Our target was the bacterial small ribosomal subunit protein uS4.

Target sequence: MARNTGPVCRLCRTEGDKLFLKSERCMTPKCAMEEGRRPEPPGVKHFGRRRQQSDYKVQLREKQKARRIYCVSEKQFANYYKKSAMKKGITGEILFQTLESRLDNVVYRLGFGKSRTHARQLVCHGHFNVNGRPTDIPSYILKKGDVIQVKDQRRKKGHFRELVNLSPGDCRYRWLEADYVNLSGKFNYAPELPEIDHTIRPSLIVEFYSR

Starting minibinder sequence: NPVLEKLYAIKSAIERDGEEAVEEFADQVKGPKNTKAVMELEEAIDKVLFAHQRIIYRVKEALDQ

Co-folded model of the target and the binder:
Amino acid sequence: MARNTGPVCRLCRTEGDKLFLKSERCMTPKCAMEEGRRPEPPGVKHFGRRRQQSDYKVQLREKQKARRIYCVSEKQFANYYKKSAMKKGITGEILFQTLESRLDNVVYRLGFGKSRTHARQLVCHGHFNVNGRPTDIPSYILKKGDVIQVKDQRRKKGHFRELVNLSPGDCRYRWLEADYVNLSGKFNYAPELPEIDHTIRPSLIVEFYSR
Amino acid sequence: NPVLEKLYAIKSAIERDGEEAVEEFADQVKGPKNTKAVMELEEAIDKVLFAHQRIIYRVKEALDQ
């Protein structure tokens, strides 16, 4: 019986799906190994690899969390990281200051959009001026003191008309000012990390991209 | 609007399944040296989501919403 191993090959068969994966159990190393005395598959016990993978996944998840919050593609997010890493200062701080300075994000935080996705659409469709100039680029990086205004002819449209009628309270973010009567806002400064209301850990994101 | 509801449900499914695929791929590539490959998968998913969002926008515009 030198090599006659596989009970699994009893064939299971296979039907089905992969769950035939019941069969997957048949396909486990143990089933494929006649003695079942073989150790676990090589890939599952490597302490160093396991720890490295765990750190990597934590870093990946934190980066994905940030991308989800700001609704930014991986290409844009990676480019922001690269630019932030070349500047003097703390890369993670500069990264999030850049993200917070995006026009679509500021439009959302001002309350002019219901979500960041909605704010991005409003920007793309030309609803806003920045310092009196039409600006339809969601990734436009605002500068200290920039004024964002809803264009006059857009104020009568349903969303903005409803917003004026609701008369929301003051903007809750210290680096922003909102005027819901005139549908304007001001970006006073790029916020510091403690002022931002999410719990993303920027060091994990920096570590992800430093790999 | 029921068309928009279906389109948003599809978007959510792509987001969820895309995130799962990225994590599963990251597990399979088994190391930090493959970060670029993981990022390329993310970029591919981003392109699909971007295209789908443009469709949602065009439908909203056609419905005057």

Every structure and binding outcome that follows was predicted by computer, and none was measured.

## Design 1: R54E

We began in the binder's second helix with R54E, replacing an arginine that had no stable contact with the target. The change was predicted to improve binding greatly, and this design became the current lead. Glu54 formed hydrogen bonds with the target's Gln121 and His125. The binder also shifted, bringing its Phe50 against target Arg120 and its Glu19 to target Gln64, while giving up some packing elsewhere. A carboxylate probably suited these hydrogen-bond donors, and the basic surface around them, better than arginine did.

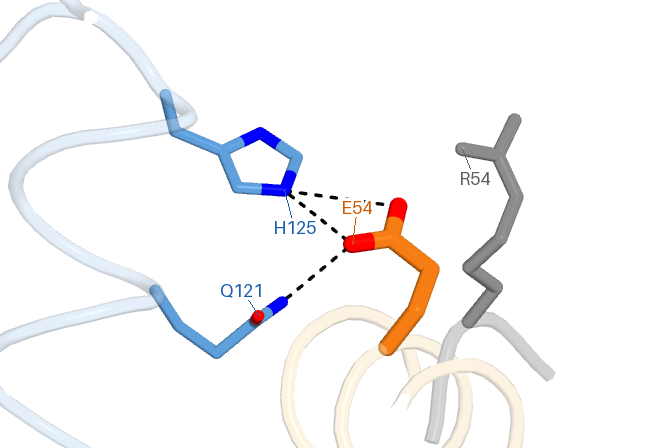
R54E beside target Gln121 and His125, with the old side chain in gray, the new one in orange and target residues in blue. In every panel, a dashed line is a polar contact in that particular model; only those that persist from model to model count as bonds in the text.

## Design 2: E42V/F50W/E54K

Next came E42V/F50W/E54K. In the current lead, Glu42 formed salt bridges with target Lys63 and Arg67, Phe50 rested on Arg120, and Glu54 bonded to Gln121 and His125. The modelled interface deteriorated severely, and the binder could not be placed reliably. Losing acidic groups against a basic surface was a plausible cause, though the bulkier tryptophan may have contributed.

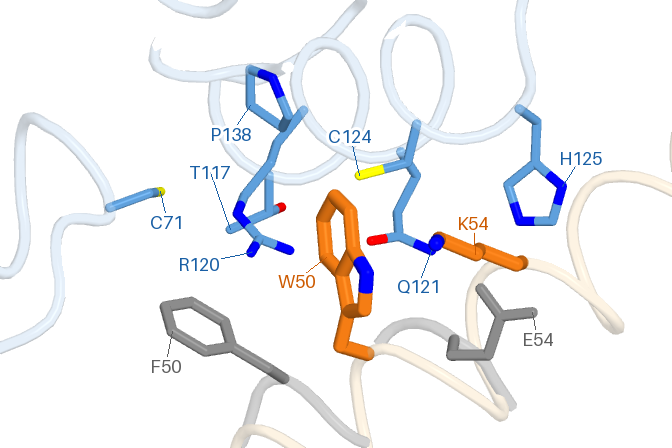
F50W and E54K overlaid on the earlier pose, near target residues including Arg120, Gln121 and His125.

## Design 3: E54Y

E54Y put an aromatic ring where glutamate had reached the target's Gln121 and His125. This was predicted to diminish binding sharply. No dependable arrangement of the complex emerged. Tyrosine can form hydrogen bonds too, so the likely trouble was its lack of charge, perhaps compounded by its bulk.

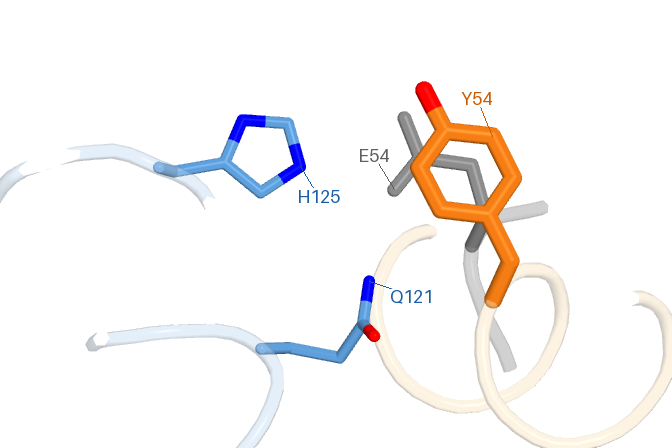
E54Y superimposed on the earlier pose, with target Gln121 and His125.

## Design 4: E19D/E43V/E54D

What about E19D/E43V/E54D? The binder's Glu19 had engaged target Gln64 and Arg68, Glu43 had only grazed Glu74 and Lys75, and Glu54 had bonded to Gln121 and His125. Predicted binding was essentially unchanged, so the current lead stayed. Asp19 kept the same partners, Val43 made no lasting contact, and Asp54 retained the hydrogen bond to His125 but not to Gln121. Shorter side chains seemed tolerable, at least in this combination, when their charge was preserved.

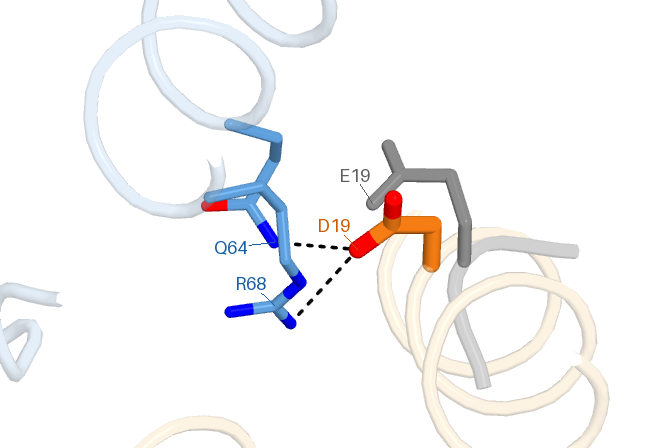
E19D with the target's Gln64 and Arg68.

## Design 5: E42N/D46Y/Y57L

E42N/D46Y/Y57L ran along the binder's second helix. Glu42 had paired with target Lys63 and Arg67, while Asp46 had engaged Arg67, Ser73 and the backbone of Glu74. Binder Tyr57 had lain against Gln121 and His125. Together, the changes were predicted to impair binding severely, leaving no trustworthy pose. Removing the acids around Arg67 probably hurt, but their share could not be separated from that of Y57L.

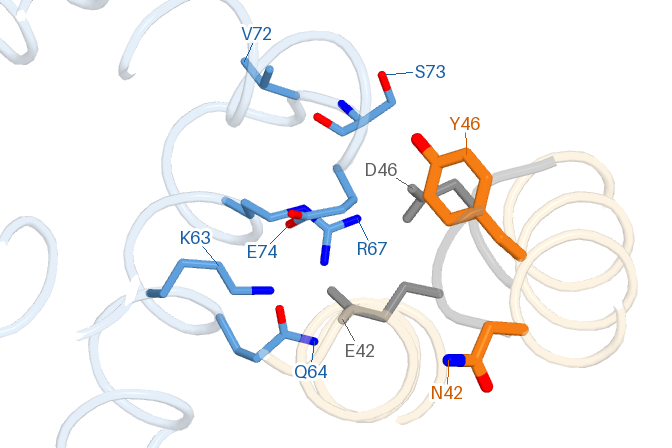
E42N and D46Y laid over the earlier pose, with target residues including Lys63, Arg67, Ser73 and Glu74.

## Design 6: A13R/K30D/A51S

A13R/K30D/A51S altered the binder's first helix, loop and second helix, all at positions without consistent target contacts. The modelled interface deteriorated greatly, and the binder's placement became uncertain. The contacts did not explain this result, although an effect on the binder's own fold was conceivable.

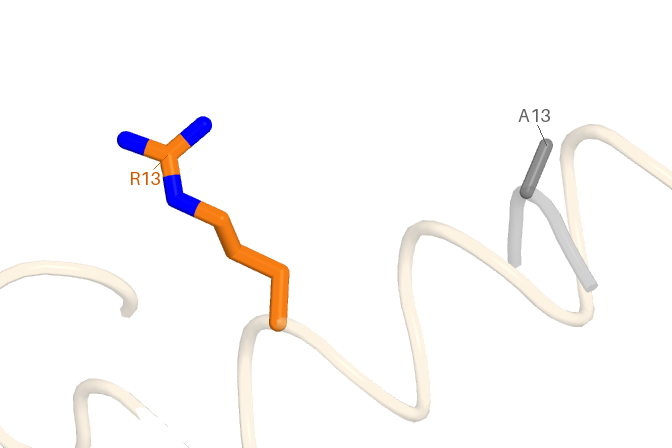
A13R overlaid on the earlier pose, with no target residue near enough to show.

## Design 7: E54Q

With E54Q, the glutamate bonded to target Gln121 and His125 became an amide of nearly the same shape. Binding was predicted to diminish steeply. Gln54 found no stable partner, the binder moved, and its Phe50 left target Arg120. This comparison was especially informative: with size held almost constant, it pointed to negative charge as the property that mattered.

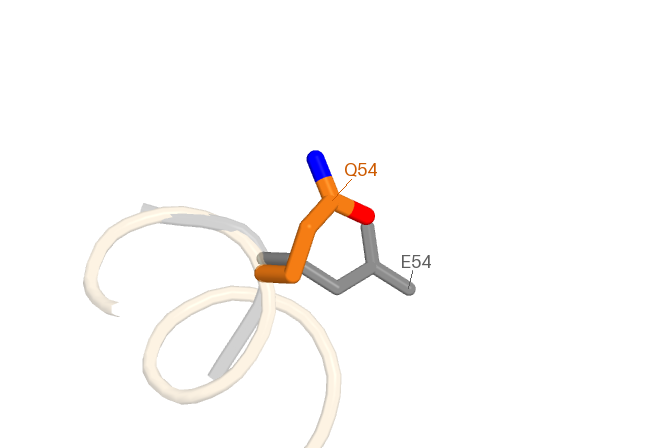
E54Q with the old binder superimposed on the new pose and no target residue close enough to draw.

## Design 8: Y57L

Here Y57L appeared alone, replacing the ring that lay against the target's Gln121 and His125. The change was predicted to impair binding heavily. Leu57 merely brushed Gln121, and in the shifted pose the binder's Glu54 lost its hydrogen bonds. Tyrosine's broad face may have steadied this patch, keeping the glutamate one helical turn away within reach of its partners.

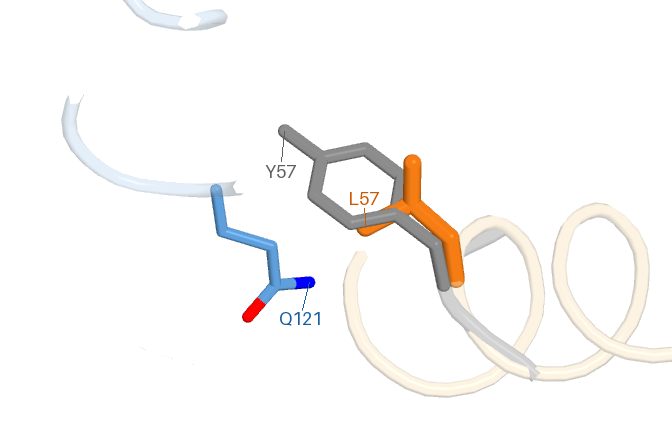
Y57L near target Gln121, with the old binder laid over the new pose.

## Design 9: M39D

M39D introduced an acid where the binder's methionine had rested against target Glu74. The modelled interface deteriorated markedly. Asp39 did form salt bridges with target Lys63 and Arg67, but it also sat near the negative charge of Glu74. The pose shifted, and binder Glu42 lost its bridge to Lys63. The new acid probably competed for a partner already in use while adding repulsion.

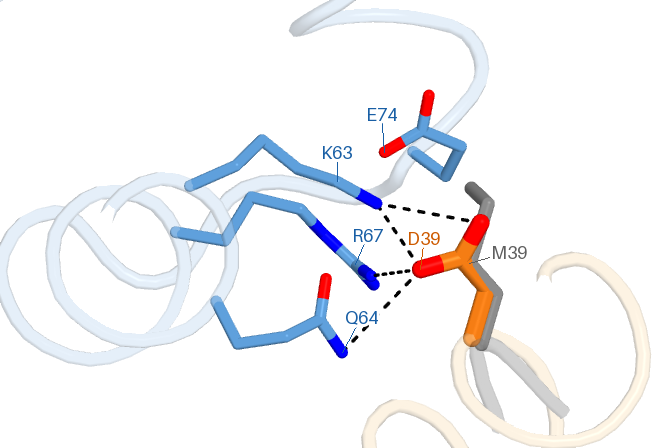
M39D among target Lys63, Gln64, Arg67 and Glu74, with the old binder overlaid on the new pose.

## Design 10: E54H

E54H offered the target's Gln121 and His125 a histidine in place of their glutamate partner. This was predicted to diminish binding by a wide margin. His54 made no persistent contact, and as the binder moved, its Phe50 and Gln53 came away from target Arg120 and Thr117. Once again, polarity without negative charge appeared insufficient.

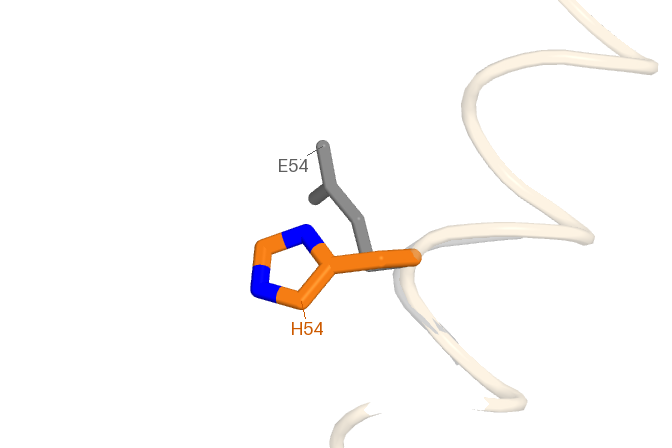
E54H with the old binder placed on the new pose and no target residue within drawing range.

## Design 11: K60D

Toward the end of the second helix, K60D reversed the charge of a lysine that only skimmed target His118. The change was predicted to boost binding, and it joined R54E in the current lead. Asp60 made just a glancing contact with target Lys114, so direct contacts explained little. A better electrostatic match to the basic surroundings was the likeliest reason.

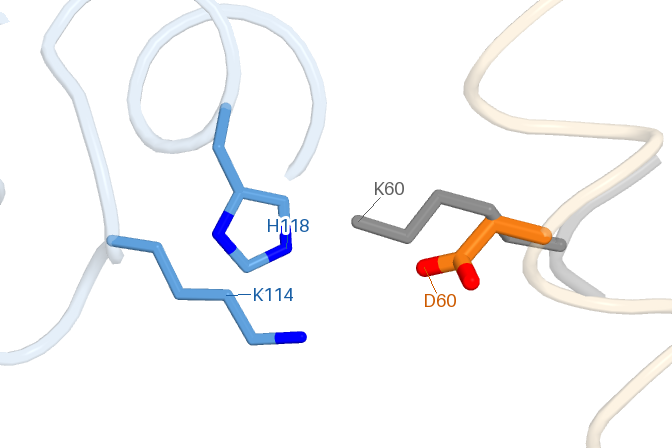
K60D with the target's Lys114 and His118.

## Design 12: K11E/E19D/E23I

K11E/E19D/E23I took us to the binder's first helix. Lys11 had lightly touched target Thr117, Glu19 had met Gln64 and paired with Arg68, and Glu23 had formed a salt bridge with Arg61. The modelled interface improved, and all three changes were carried forward in the current lead.

Glu11 hydrogen-bonded to Thr117, and Asp19 hydrogen-bonded to Gln64 while keeping the Arg68 bridge. Ile23 nestled against target Lys57, Leu60 and Arg61, plausibly using the greasy stems of the basic side chains as well as the leucine. Binder Glu20 took over the bridge to Arg61, and binder Glu61 gained one to target Lys157, although Asp27 lost its bridge to Lys57. No single change could be given the credit.

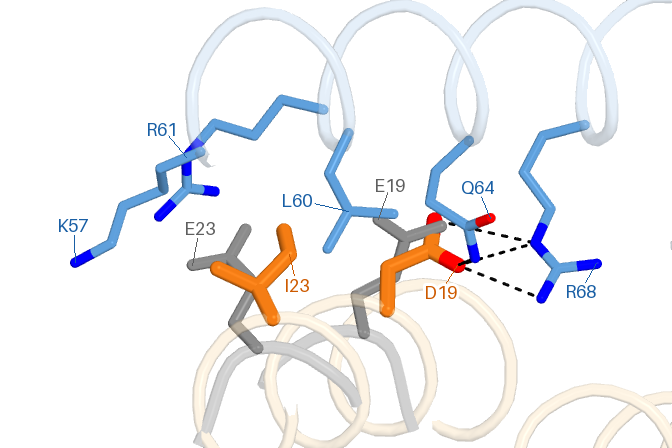
E19D and E23I facing target Lys57, Leu60, Arg61, Gln64 and Arg68.

## Design 13: D27Q

D27Q replaced a binder aspartate that hydrogen-bonded to target Gln53 and leaned on Lys57. Predicted binding held about level, and the change was not kept. Gln27 retained only a faint contact with Lys57, suggesting that the aspartate's interactions had contributed little.

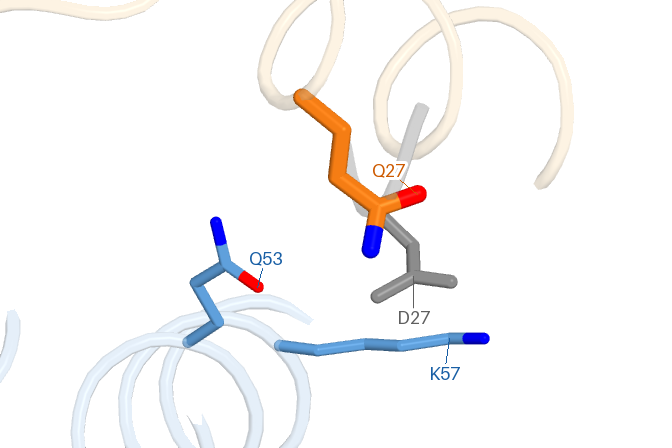
D27Q alongside target Gln53 and Lys57.

## Design 14: G31I/M39R/E42R

Then came G31I/M39R/E42R. The binder's Gly31 and Met39 had only fleeting contacts with target Tyr56 and Glu74, respectively, whereas Glu42 bridged to Lys63 and Arg67. The combination was predicted to impair binding drastically, and no credible pose was found. Arginines facing those positive charges were an obvious suspect, but replacing a flexible loop glycine could also have strained the binder.

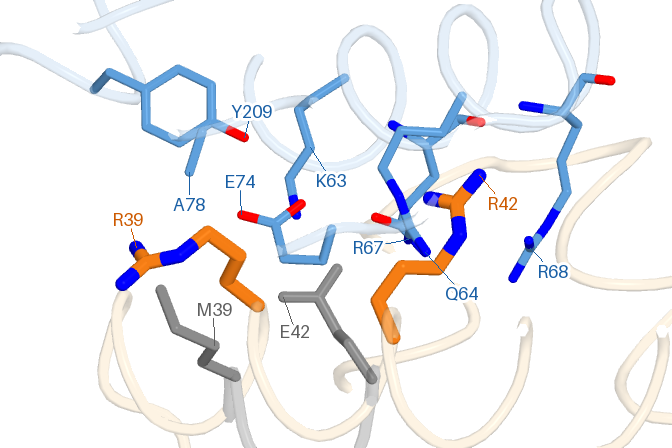
E42R and M39R superimposed on the earlier pose, near target residues including Lys63, Arg67 and Glu74.

## Design 15: P32L

In the binder's loop, P32L exchanged a proline that sat against target Tyr56. The modelled interface fared about the same, and the current lead stood. Leu32 had no regular target contact, while binder Asp27 regained its salt bridge to Lys57. Either the proline's packing mattered little or the recovered bridge offset its loss.

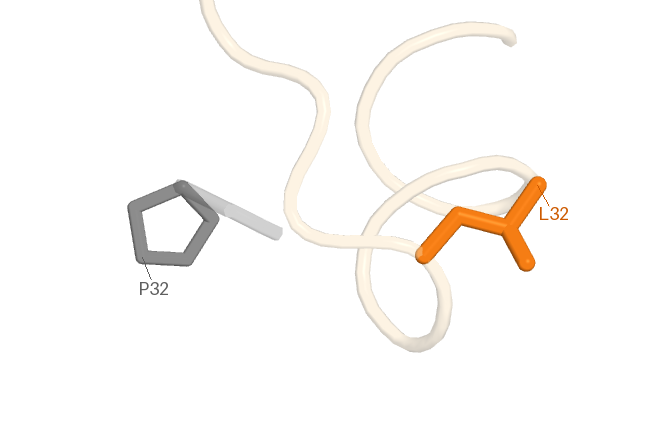
P32L with the old binder overlaid on the new pose and no target residue close enough to appear.

## Design 16: P32Q/L49E/Y57Q

P32Q/L49E/Y57Q made three binder positions more polar. Pro32 had touched target Tyr56, Leu49 had grazed Arg68, and Tyr57 had covered Gln121 and His125 while hydrogen-bonding to His127. Binding was predicted to diminish greatly, with no reliable placement of the binder. Losing the tyrosine was a likely contributor, given Y57L, though the other changes could not be cleared.

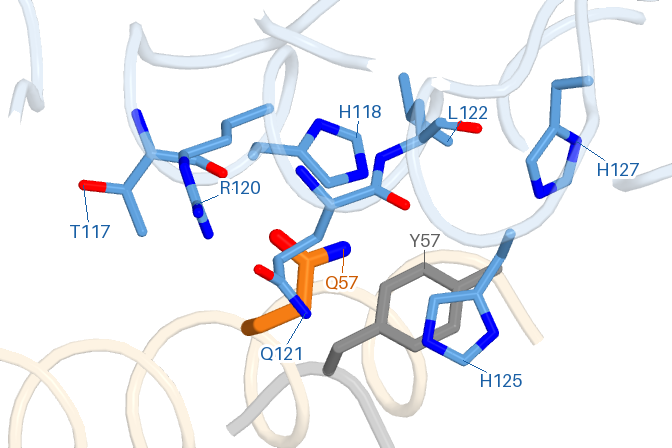
Y57Q laid over the earlier pose, with target residues including Gln121, His125 and His127.

## What the predictions favored

The best overall was design 12, which carried K11E/E19D/E23I/R54E/K60D and was predicted to bind far better than the start.

Final sequence: NPVLEKLYAIESAIERDGDEAVIEFADQVKGPKNTKAVMELEEAIDKVLFAHQEIIYRVDEALDQ

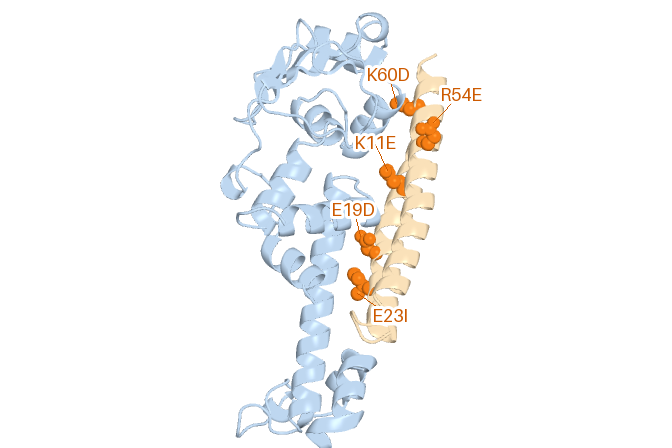
The whole final complex, with the target in pale blue, the binder in pale orange and side chains that differ from the start as orange spheres.

So what did this target want? The predictions favored well-placed acids facing its basic surface. The clearest case was binder position 54, where glutamate reached target Gln121 and His125, and aspartate was tolerated in combination. Beside it, they favored keeping the aromatic Tyr57. Binder Glu42 and Asp46 engaged the target's Lys63, Arg67 and Arg68 cluster and appeared worth preserving, although neither was changed alone. Aspartate was also preferred to lysine at binder position 60, near target Lys114.

On the binder's first helix, the favored combination had acids at positions 11 and 19 and a hydrophobic side chain at 23, with Glu20 pairing with target Arg61. Binder positions 27 and 32 each tolerated a substitution.

The predictions argued against neutral or positive residues at binder position 54, losing the ring at 57, and stripping the acids from 42 and 46. They also argued against adding negative charge indiscriminately: at binder position 39, beside target Glu74, an acid made new salt bridges and still left the modelled interface much poorer.